# Substitutions in a nanobody against a histidine kinase

The target is a histidine kinase from Nostocaceae: MGSSHIDLILDKLTALGQEIRNKLSNIRDLTEKMAVTPILQKGLDIGIKTTLEELVNSGKLTLQVITEIQPLQEPQFNSIWIEHREEIYRFFREALNNVIQHAQPPHGTATQVFVSLEQQGDKCTLVIANDGAILASTYRPKKGGYGTKIMDTIANELLDGVWEISVLPNGEVRVTLSWHLPN

The starting nanobody, numbered sequentially along its chain: QVQLQESGGGLVQAGGSLRLSCAASGRTFSTDYMGWFRQAPGKEREFVATISWSLGSTYYTDSVKGRFTISRDNAKNTVYLQMNSLKPDDTAVYYCAASNIIPNEPIREAPVNYWGQGTQVTVSS

A model of the two together, with the target as the first chain:
């Protein structure tokens, strides 16, 4: 077995190793999408409502949950929208987790959370708001604080994606994400 | 604006059964909570049963557990109350109720945004 014969075998093993690595990465990506996709199958609105009810039923979300969640005119068979919908849902989960971790008792003083989803033309708006700032003027979340970098990333991946977090004059803490539906 | 229309009330003998229906129209995405309240003569309106839109989670007042079953058809925007083993104490006007609050136990003190006109249920001995 000559030197060139061994080198050919090593080259083939290296190529096979790379192919296996690529296939494993693809399988991981599919598994992650499948884990999120089922709750969104019937639409973003249904996924958000189902998530809120699951969190209430499990006791993780103890605030009174008030909703104005409209169904969106979601594009059919649109791979861009499928990816955007998953990122929007991720934004919702991060915003809601921040409510649970910081605004909800025992860590905060909120009593209510409001979640809305609405569409005007191609523009969509998601709002997650709570009454946590009414009693504690020192709780003033803002962009650039801990836990908001993922929200910047998500908004930048959407079509005309913009997000804001603010404390309104009535003491409401409001997180808003807006985007446009793809064609 | 959600409009609620009840049907299925009437007169029934004790031990009998009735099925109430409530059809919702208008902004039906505002009906995350649908349910039934009742008001007997000279008494305050009381919670009977509720069902959530998404998971179909149900809650009942103690006096109707095991006898009443609430169900919901989201495609028809309709909620039903199957009332079995009826007693004279069940005599009341039954009101359909809807709210945009995610129901939990106990929901009986949550605000109701929309009321139906009511349907009379009379149980004779």
């Amino acid at each position: 077995m000559g030197s060139s014969h061994i080198d050919l075998i090593l080259d083939k093993l290296t190529a096979l190793g790379q192919e296996i690595r690529n296939k494993l990465s693809n399988i991981r990506d599919l598994t992650e999408k499948m884990a999120v996709t089922p709750i969104l199958q019937k639409g973003l609105d249904i996924g958000i409502k189902t998530t809120l009810e699951e969190l209430v039923n499990s006791g993780k979300l103890t605030l009174q949950v008030i909703t104005e969640i409209q169904p969106l005119q979601e594009p059919q068979f649109n791979s861009i929208w499928i990816e955007h919908r998953e990122e929007i849902y991720r934004f919702f989960r991060e915003a809601l987790n921040n409510v649970i971790q910081h605004a909800q008792p025992p860590h905060g003083t909120a009593t209510q959370v409001f979640v809305s989803l609405e569409q005007q033309g191609d523009k969509c708006t998601l709002v997650i708001a709570n009454d946590g700032a009414i009693l504690a003027s020192t709780y003033r979340p803002k962009k650039g604080g801990y836990g908001t970098k993922i929200m910047d990333t998500i908004a930048n991946e959407l079509l005309d994606g913009v997000w804001e977090i603010s404390v309104l004059p009535n003491g409401e803490v409001r997180v808003t994400l807006s985007w446009h539906l793809p064609n | 604006q959600v409009q609620l229309q009840e049907s299925g009330g009437g007169l029934v003998q004790a031990g009998g059964s009735l099925r109430l229906s409530c059809a919702a129209s208008g902004r039906t995405f505002s009906t995350d909570y649908m349910g039934w309240f009742r008001q007997a003569p000279g008494k305050e309106r009381e919670f009977v049963a509720t069902i959530s839109w998404s998971l179909g989670s149900t809650y009942y007042t103690d006096s109707v557990k095991g006898r009443f079953t609430i169900s919901r058809d989201n495609a028809k925007n309709t909620v039903y109350l199957q009332m079995n083993s009826l007693k004279p104490d069940d005599t009341a006007v039954y009101y359909c109720a809807a709210s945009n609050i995610i129901p939990n136990e106990p929901i009986r003190e949550a605000p109701v945004n929309y009321w139906g006109q009511g349907t009379q249920v009379t149980v004779s001995s």

All structures here are modeled, so every effect on binding is a prediction and not a measurement.

## Ser57 to Lys, Tyr59 to Phe, Asn100 to Ser and Ile102 to Arg

These four substitutions give a large predicted loss, and the starting design remains the current lead. In that design, CDR2 residues Ser57 and Tyr59 lie by target Asn57, which Ser57 hydrogen-bonds. In CDR3, Asn100 and Ile102 make backbone hydrogen bonds to target strand residues Thr67 and Val65, respectively, while Ile102 also nestles against target Val56. Arginine may suit this partly nonpolar site poorly, but the candidate has no reliable pose to examine.

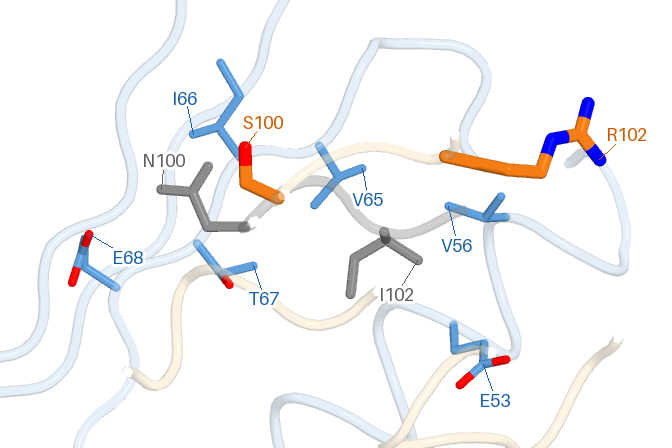
Ile102 to Arg and Asn100 to Ser, overlaid on the earlier pose near target Val56, Val65 and Thr67, with old side chains gray, new ones orange and target residues blue. Only one of the repeated predictions is pictured each time, with dashes for its possible hydrogen bonds; the text follows the consensus of the predictions, so the two can differ.

## Ser57 to Glu

With glutamate here, predicted affinity is essentially unchanged. Like serine, it hydrogen-bonds to target Asn57, whose amide can donate to either a hydroxyl or a carboxylate. Binder Asn104 loses contact with target Val56, and the substitution is not kept.

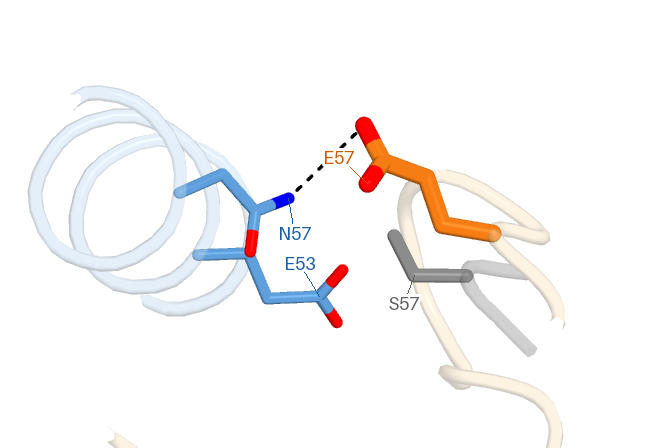
Ser57 to Glu beside target Glu53 and Asn57.

## Phe29 to Pro and Pro103 to Arg

This pair is predicted to destabilize the complex severely. In the current lead, CDR1 residue Phe29 rests on target Ile69, Gln70 and Pro71 and bonds through its backbone to target Lys49, whereas Pro103 only grazes target Val56. Proline at 29 removes the aromatic ring and constrains the backbone, a plausible cause, although the model cannot place the candidate with confidence.

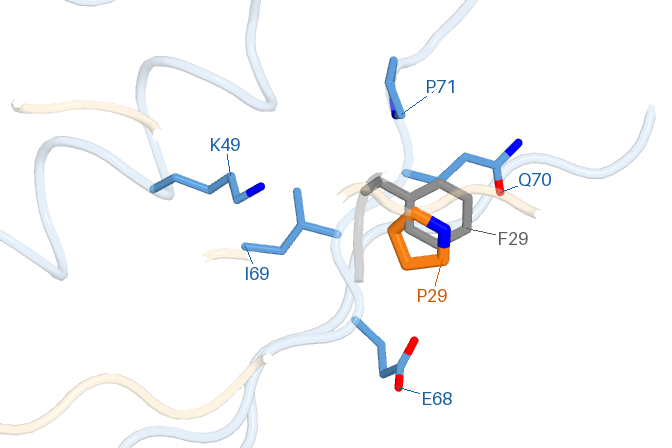
Phe29 to Pro near target Lys49, Ile69, Gln70 and Pro71.

## Pro111 to Tyr

Tyrosine leaves the candidate about as likely to bind, by the model. Both old and new residues at this CDR3 position merely brush target Gln64, so the aromatic ring finds little to engage. The current lead stands.

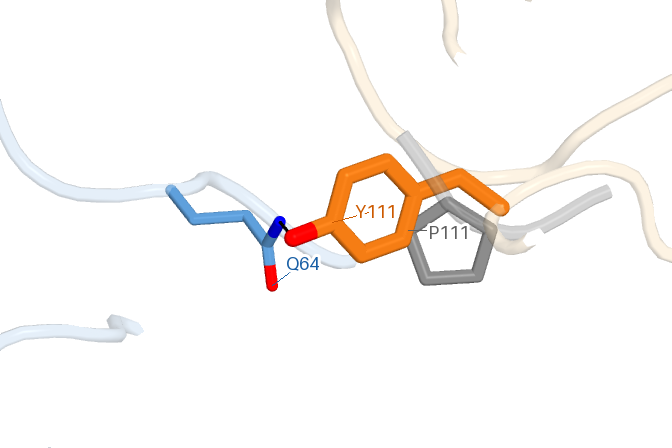
Pro111 to Tyr beside target Gln64.

## Ser54 to Asp and Leu55 to Glu

A large predicted loss follows these CDR2 substitutions, and no dependable pose emerges. Originally, Ser54 hydrogen-bonds to target Thr50, and Leu55 lies against target Glu53 and Glu54. Two new carboxylates near those glutamates probably bring electrostatic repulsion.

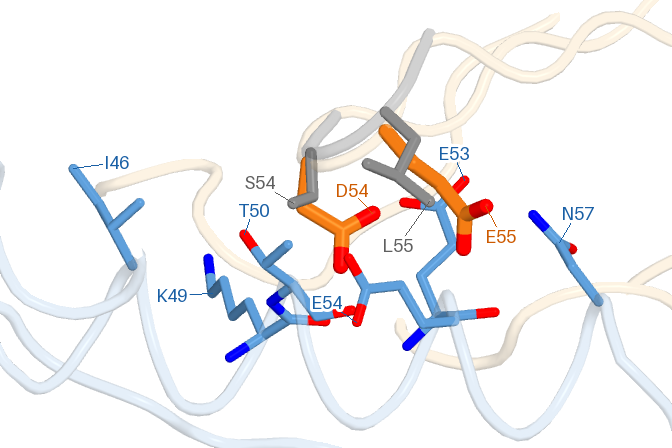
Ser54 to Asp and Leu55 to Glu, overlaid on the earlier pose near target Thr50, Glu53 and Glu54.

## Asn100 to Leu, Ile102 to Val, Pro106 to Glu and Pro111 to Asn

Predicted affinity is far lower for this CDR3 candidate, whose placement is uncertain. Leucine cannot reproduce the hydrogen bonds from the Asn100 side chain to target Thr67 and Glu68, and valine offers target Val56 and Val65 less surface than isoleucine. Both prolines have little contact with the target, but replacing them may loosen the loop.

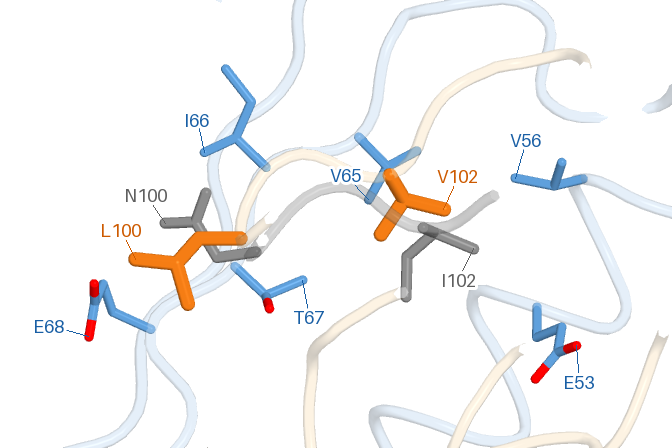
Ile102 to Val and Asn100 to Leu, overlaid on the earlier pose near target Val56, Val65, Thr67 and Glu68.

## Asp32 to Ser, Ser52 to Thr, Tyr59 to Asp and Ile102 to Tyr

Together these make the candidate less likely to bind, by the model. In CDR1, Ser32 keeps aspartate's hydrogen bond to target Thr67 but lacks its salt bridge to target Lys49. Thr52 preserves a bond to target Glu53, and Asp59 has no stable contact. Tyr102 gains a hydrogen bond to target Asn57 but stops packing against target Val65 and Thr67. That poorer fit along the strand may matter, though no substitution is isolated.

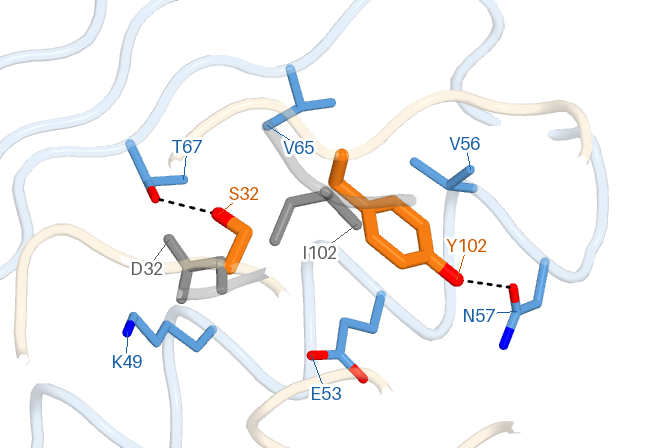
Ile102 to Tyr and Asp32 to Ser among target Lys49, Val56, Asn57, Val65 and Thr67.

## Pro111 to Trp

Tryptophan gives a predicted gain, and this candidate becomes the current lead. Proline's faint contact with target Gln64 disappears, and Trp111 forms no lasting one of its own. Elsewhere, binder Leu55 picks up target Thr50 while binder Asn104 leaves target Val56. These contacts do not clearly explain the gain, which may arise indirectly through loop shape.

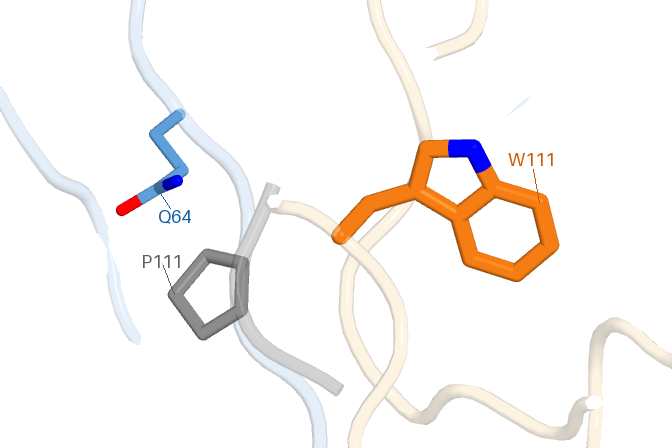
Pro111 to Trp with target Gln64.

## Asp32 to Asn, Ser52 to Arg, Ile101 to Phe and Pro103 to Leu

The combination is predicted to destabilize the complex greatly. Asn32 hydrogen-bonds to target Lys49 and Thr67, without the salt bridge. Arg52 bonds to target Asn57 instead of Glu53, Phe101 shifts its packing from target Gln64 to Ile66, and Leu103 stays peripheral. Binder Ser57 also loses a bond to target Glu53, so the bulkier residues may be displacing CDR2 from the target helix.

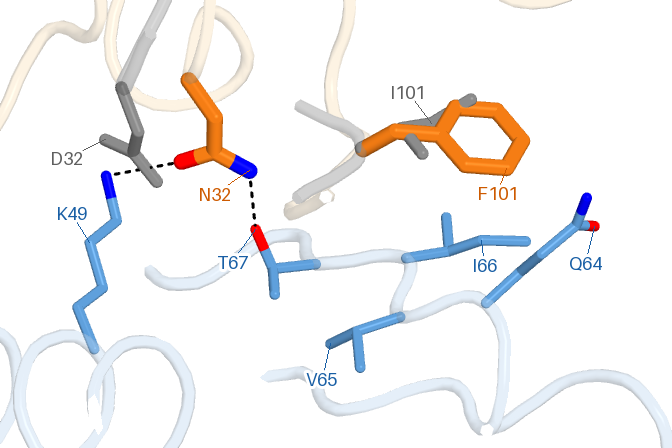
Asp32 to Asn and Ile101 to Phe near target Lys49, Gln64, Ile66 and Thr67.

## Ile107 to Leu

Predicted affinity is lower after this conservative CDR3 substitution, so it is set aside. Neither isomer contacts the target persistently. Binder Phe29 gains packing on target Ile69 and binder Leu55 loses it on target Thr50, but the cause of the loss remains unclear.

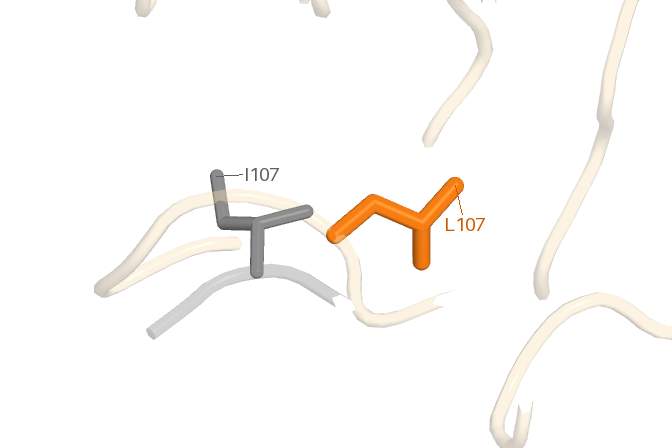
Ile107 to Leu, with the old binder overlaid on the new pose and no target residue close enough to draw.

## Asp32 to Ile, Tyr33 to Thr, Ser52 to Pro and Tyr59 to Ile

This set brings a large predicted loss and leaves the binding geometry unresolved. In the current lead, Asp32 bonds to target Lys49 and Thr67, Ser52 to target Glu53, and Tyr59 to target Asn57, while Tyr33 leans on target Glu53. Isoleucine and proline side chains cannot hydrogen-bond, so several polar partners may go unsatisfied.

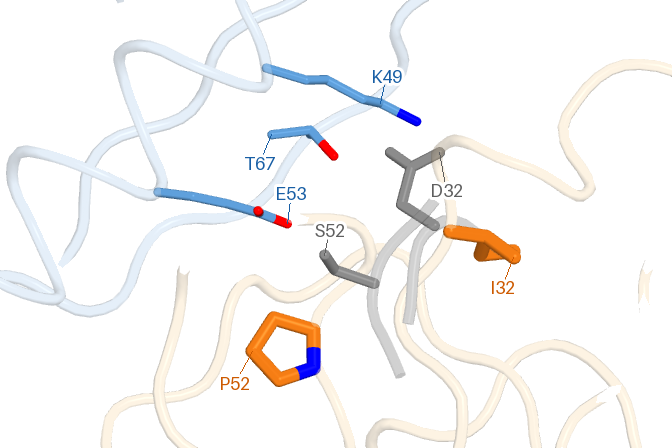
Asp32 to Ile and Ser52 to Pro near target Lys49, Glu53 and Thr67.

## Thr31 to Ile, Leu55 to Gly, Pro103 to Leu and Ile107 to Leu

These substitutions are predicted to stabilize the complex, and all four join Trp111 in the current lead. Ile31 makes a backbone hydrogen bond to target Lys49, where threonine had no steady contact. Leu103 settles against target Gln64, and Leu107 remains off the interface.

Gly55 gives up leucine's packing on target Thr50 and Glu53. The backbones of binder Trp53 and Ser54 now bond to target Glu53, replacing bonds from binder Ser52 and Ser57. Glycine's flexibility may permit this rearrangement, but the gain belongs to the set, which includes one substitution that was unfavorable alone.

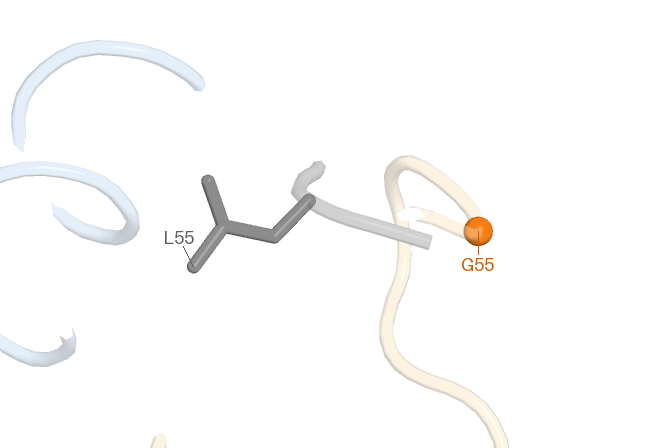
Leu55 to Gly, with the old binder overlaid on the new pose and no target residue close enough to draw.

## Ile102 to Tyr and Leu103 to Tyr

With two tyrosines, the candidate is much less likely to bind, by the model. Tyr103 extends its packing from target Gln64 to Leu63. Tyr102 retains the backbone bond to target Val65 but again loses packing on that residue and target Thr67, and binder Trp53 loses its bond to target Glu53. The repeated pattern suggests that isoleucine fits between the target's helix and strand better than a flat ring does.

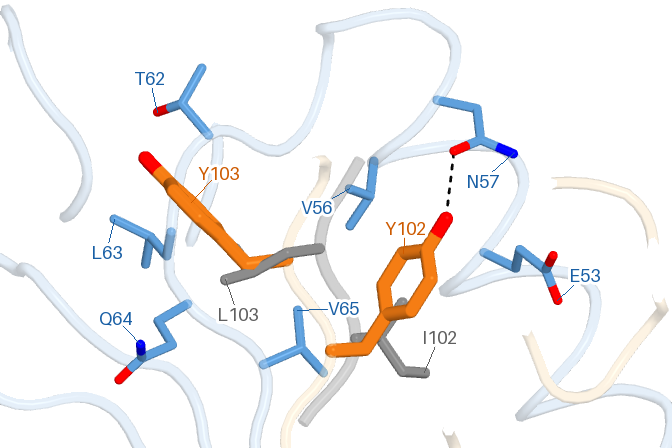
Ile102 to Tyr and Leu103 to Tyr near target Val56, Leu63, Gln64 and Val65.

## Ser30 to Asp and Ser54 to Gly

Replacing both serines produces a large predicted loss. Asp30 fails to keep serine's hydrogen bond to target Glu68, plausibly because the two carboxylates repel. Gly54 retains a backbone bond to target Glu53 but has no hydroxyl to add to it. The Arg27 salt bridge to target Glu68 and the Phe29 backbone bond to target Lys49 also vanish, suggesting a wider disturbance of CDR1.

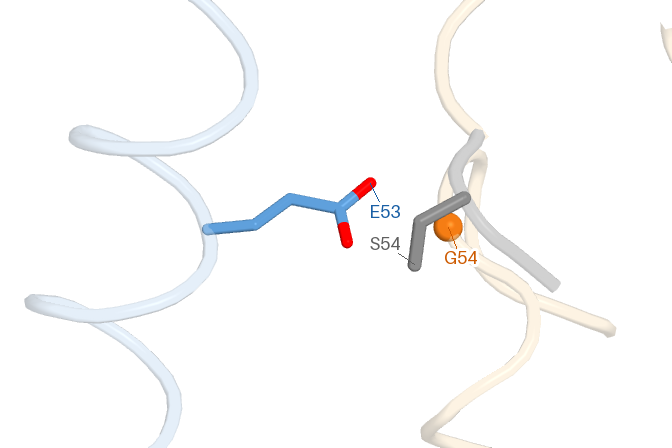
Ser54 to Gly beside target Glu53.

## Phe29 to Ile, Asn100 to Tyr, Ile101 to Leu and Trp111 to Tyr

Predicted affinity falls sharply, and the model settles on no trustworthy pose. The candidate removes the ring covering target Ile69, Gln70 and Pro71 and puts a bulky residue where Asn100 bonds to target Thr67. It also alters Ile101 and Trp111, both near target Gln64, so the cause cannot be assigned.

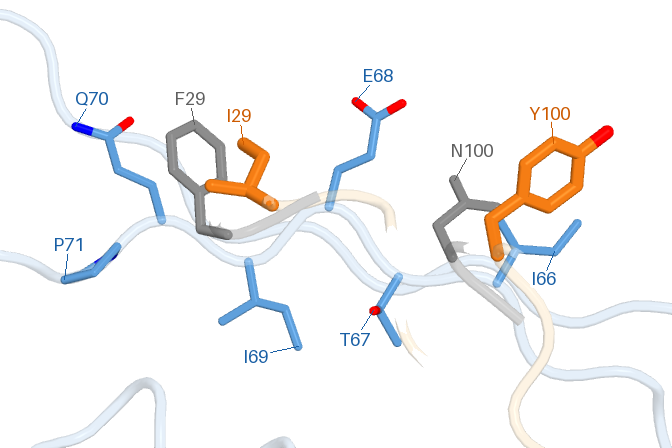
Phe29 to Ile and Asn100 to Tyr near target Thr67, Ile69, Gln70 and Pro71.

## Ser30 to Glu, Asp32 to Glu, Ser57 to Asp and Asn100 to Asp

This more acidic candidate is much less likely to bind, by the model, and cannot be positioned reliably. Ser30 normally bonds to target Glu68, and Asp32 and Asn100 to neighboring Thr67, so the substitutions may crowd negative charge against the strand. Ser57, only lightly touching target Asn57, seems a less likely cause.

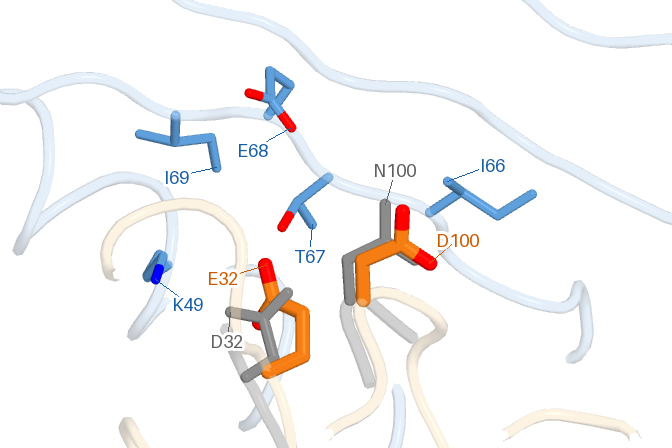
Asn100 to Asp and Asp32 to Glu, overlaid on the earlier pose near target Lys49, Thr67 and Glu68.

## Phe29 to Ser, Ser30 to Arg, Ile102 to Gly and Asn104 to Ser

These substitutions are predicted to destabilize the complex strongly, leaving no credible pose. Arg30 could in principle pair with target Glu68, and Asn104 has only marginal contact with target Val56 and Asn57 to lose. Shrinking Phe29 and Ile102, however, strips nonpolar surface from two main packing sites, which probably outweighs any new attraction.

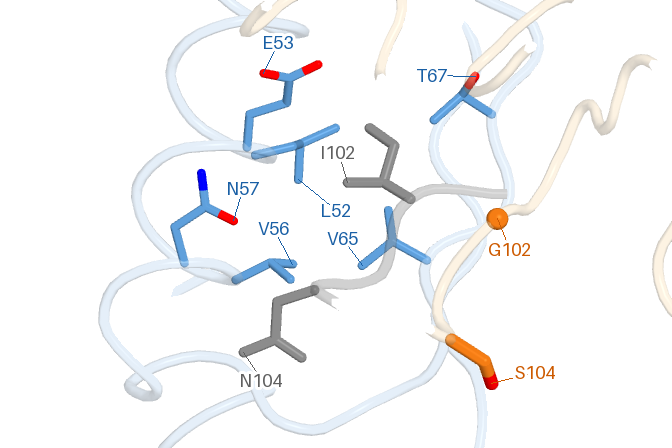
Ile102 to Gly and Asn104 to Ser, overlaid on the earlier pose near target Val56, Asn57, Val65 and Thr67.

## Asp32 to Ser and Tyr33 to Thr

This pair yields a large predicted gain and becomes the current lead. Ser32 trades aspartate's salt bridge for a hydrogen bond to target Lys49 while still bonding to target Thr67. Neither residue at 33 has a stable target contact in this background. Binder Ile102 gains packing on target Leu52, Asn100 exchanges a side-chain bond to target Thr67 for one from its backbone, and Leu103 leaves target Gln64.

The smaller residues may let the loops seat more closely. Each also appeared in an unfavorable combination, and neither is tested alone.

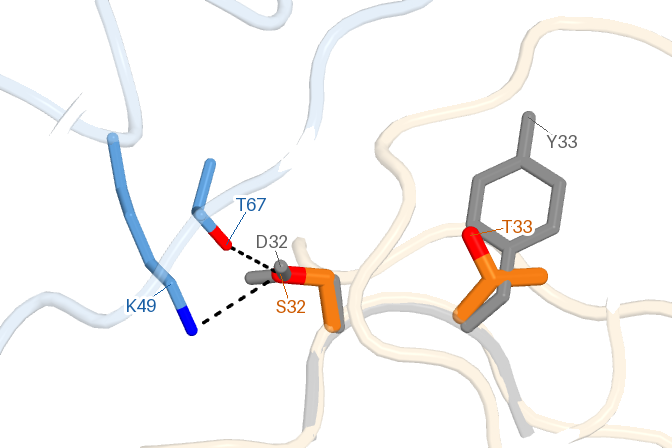
Asp32 to Ser with target Lys49 and Thr67.

## The resulting design

The best design overall carries Ile31, Ser32, Thr33, Gly55, Leu103, Leu107 and Trp111. Its interface is modeled with confidence, and its predicted affinity is far higher than that of the starting nanobody.

Its sequence is: QVQLQESGGGLVQAGGSLRLSCAASGRTFSISTMGWFRQAPGKEREFVATISWSGGSTYYTDSVKGRFTISRDNAKNTVYLQMNSLKPDDTAVYYCAASNIILNEPLREAWVNYWGQGTQVTVSS

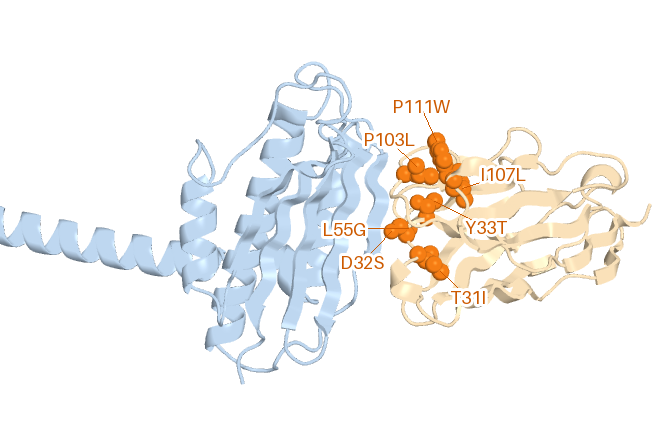
The whole final complex, with the target pale blue, the binder pale orange and side chains that differ from the start as orange spheres.

## What this target wants from a binder

The predictions favor a binder that spans the target's helix and strand. Binder Asn100 and Ile102 pair backbones with target Thr67 and Val65, and the branched, nonpolar Ile102 side chain packs among target Leu52, Val56 and Val65. Beside them, binder Ile101 rests on target Gln64, and Asn104 on target Val56 and Asn57. Aromatic residues cover the flanks: binder Phe29 on target Ile69, Gln70 and Pro71, and binder Trp53 on target Ile46, Lys49, Thr50 and Glu53.

At the polar sites, the predictions favor small, neutral hydrogen-bonding residues: binder Ser30 for target Glu68, Ser32 for target Lys49 and Thr67, and Ser54 for target Glu53. Binder Arg27 supplies a complementary charge for target Glu68, whereas a salt bridge to target Lys49 appears dispensable.

The predictions disfavor added acids at binder positions 30, 54, 55 and 100, and replacement of Phe29, Asn100 or Ile102, although that evidence comes entirely from combined substitutions. Positions 107 and 111 affect predicted binding with little or no target contact, so even substitutions away from the interface need evaluating in context.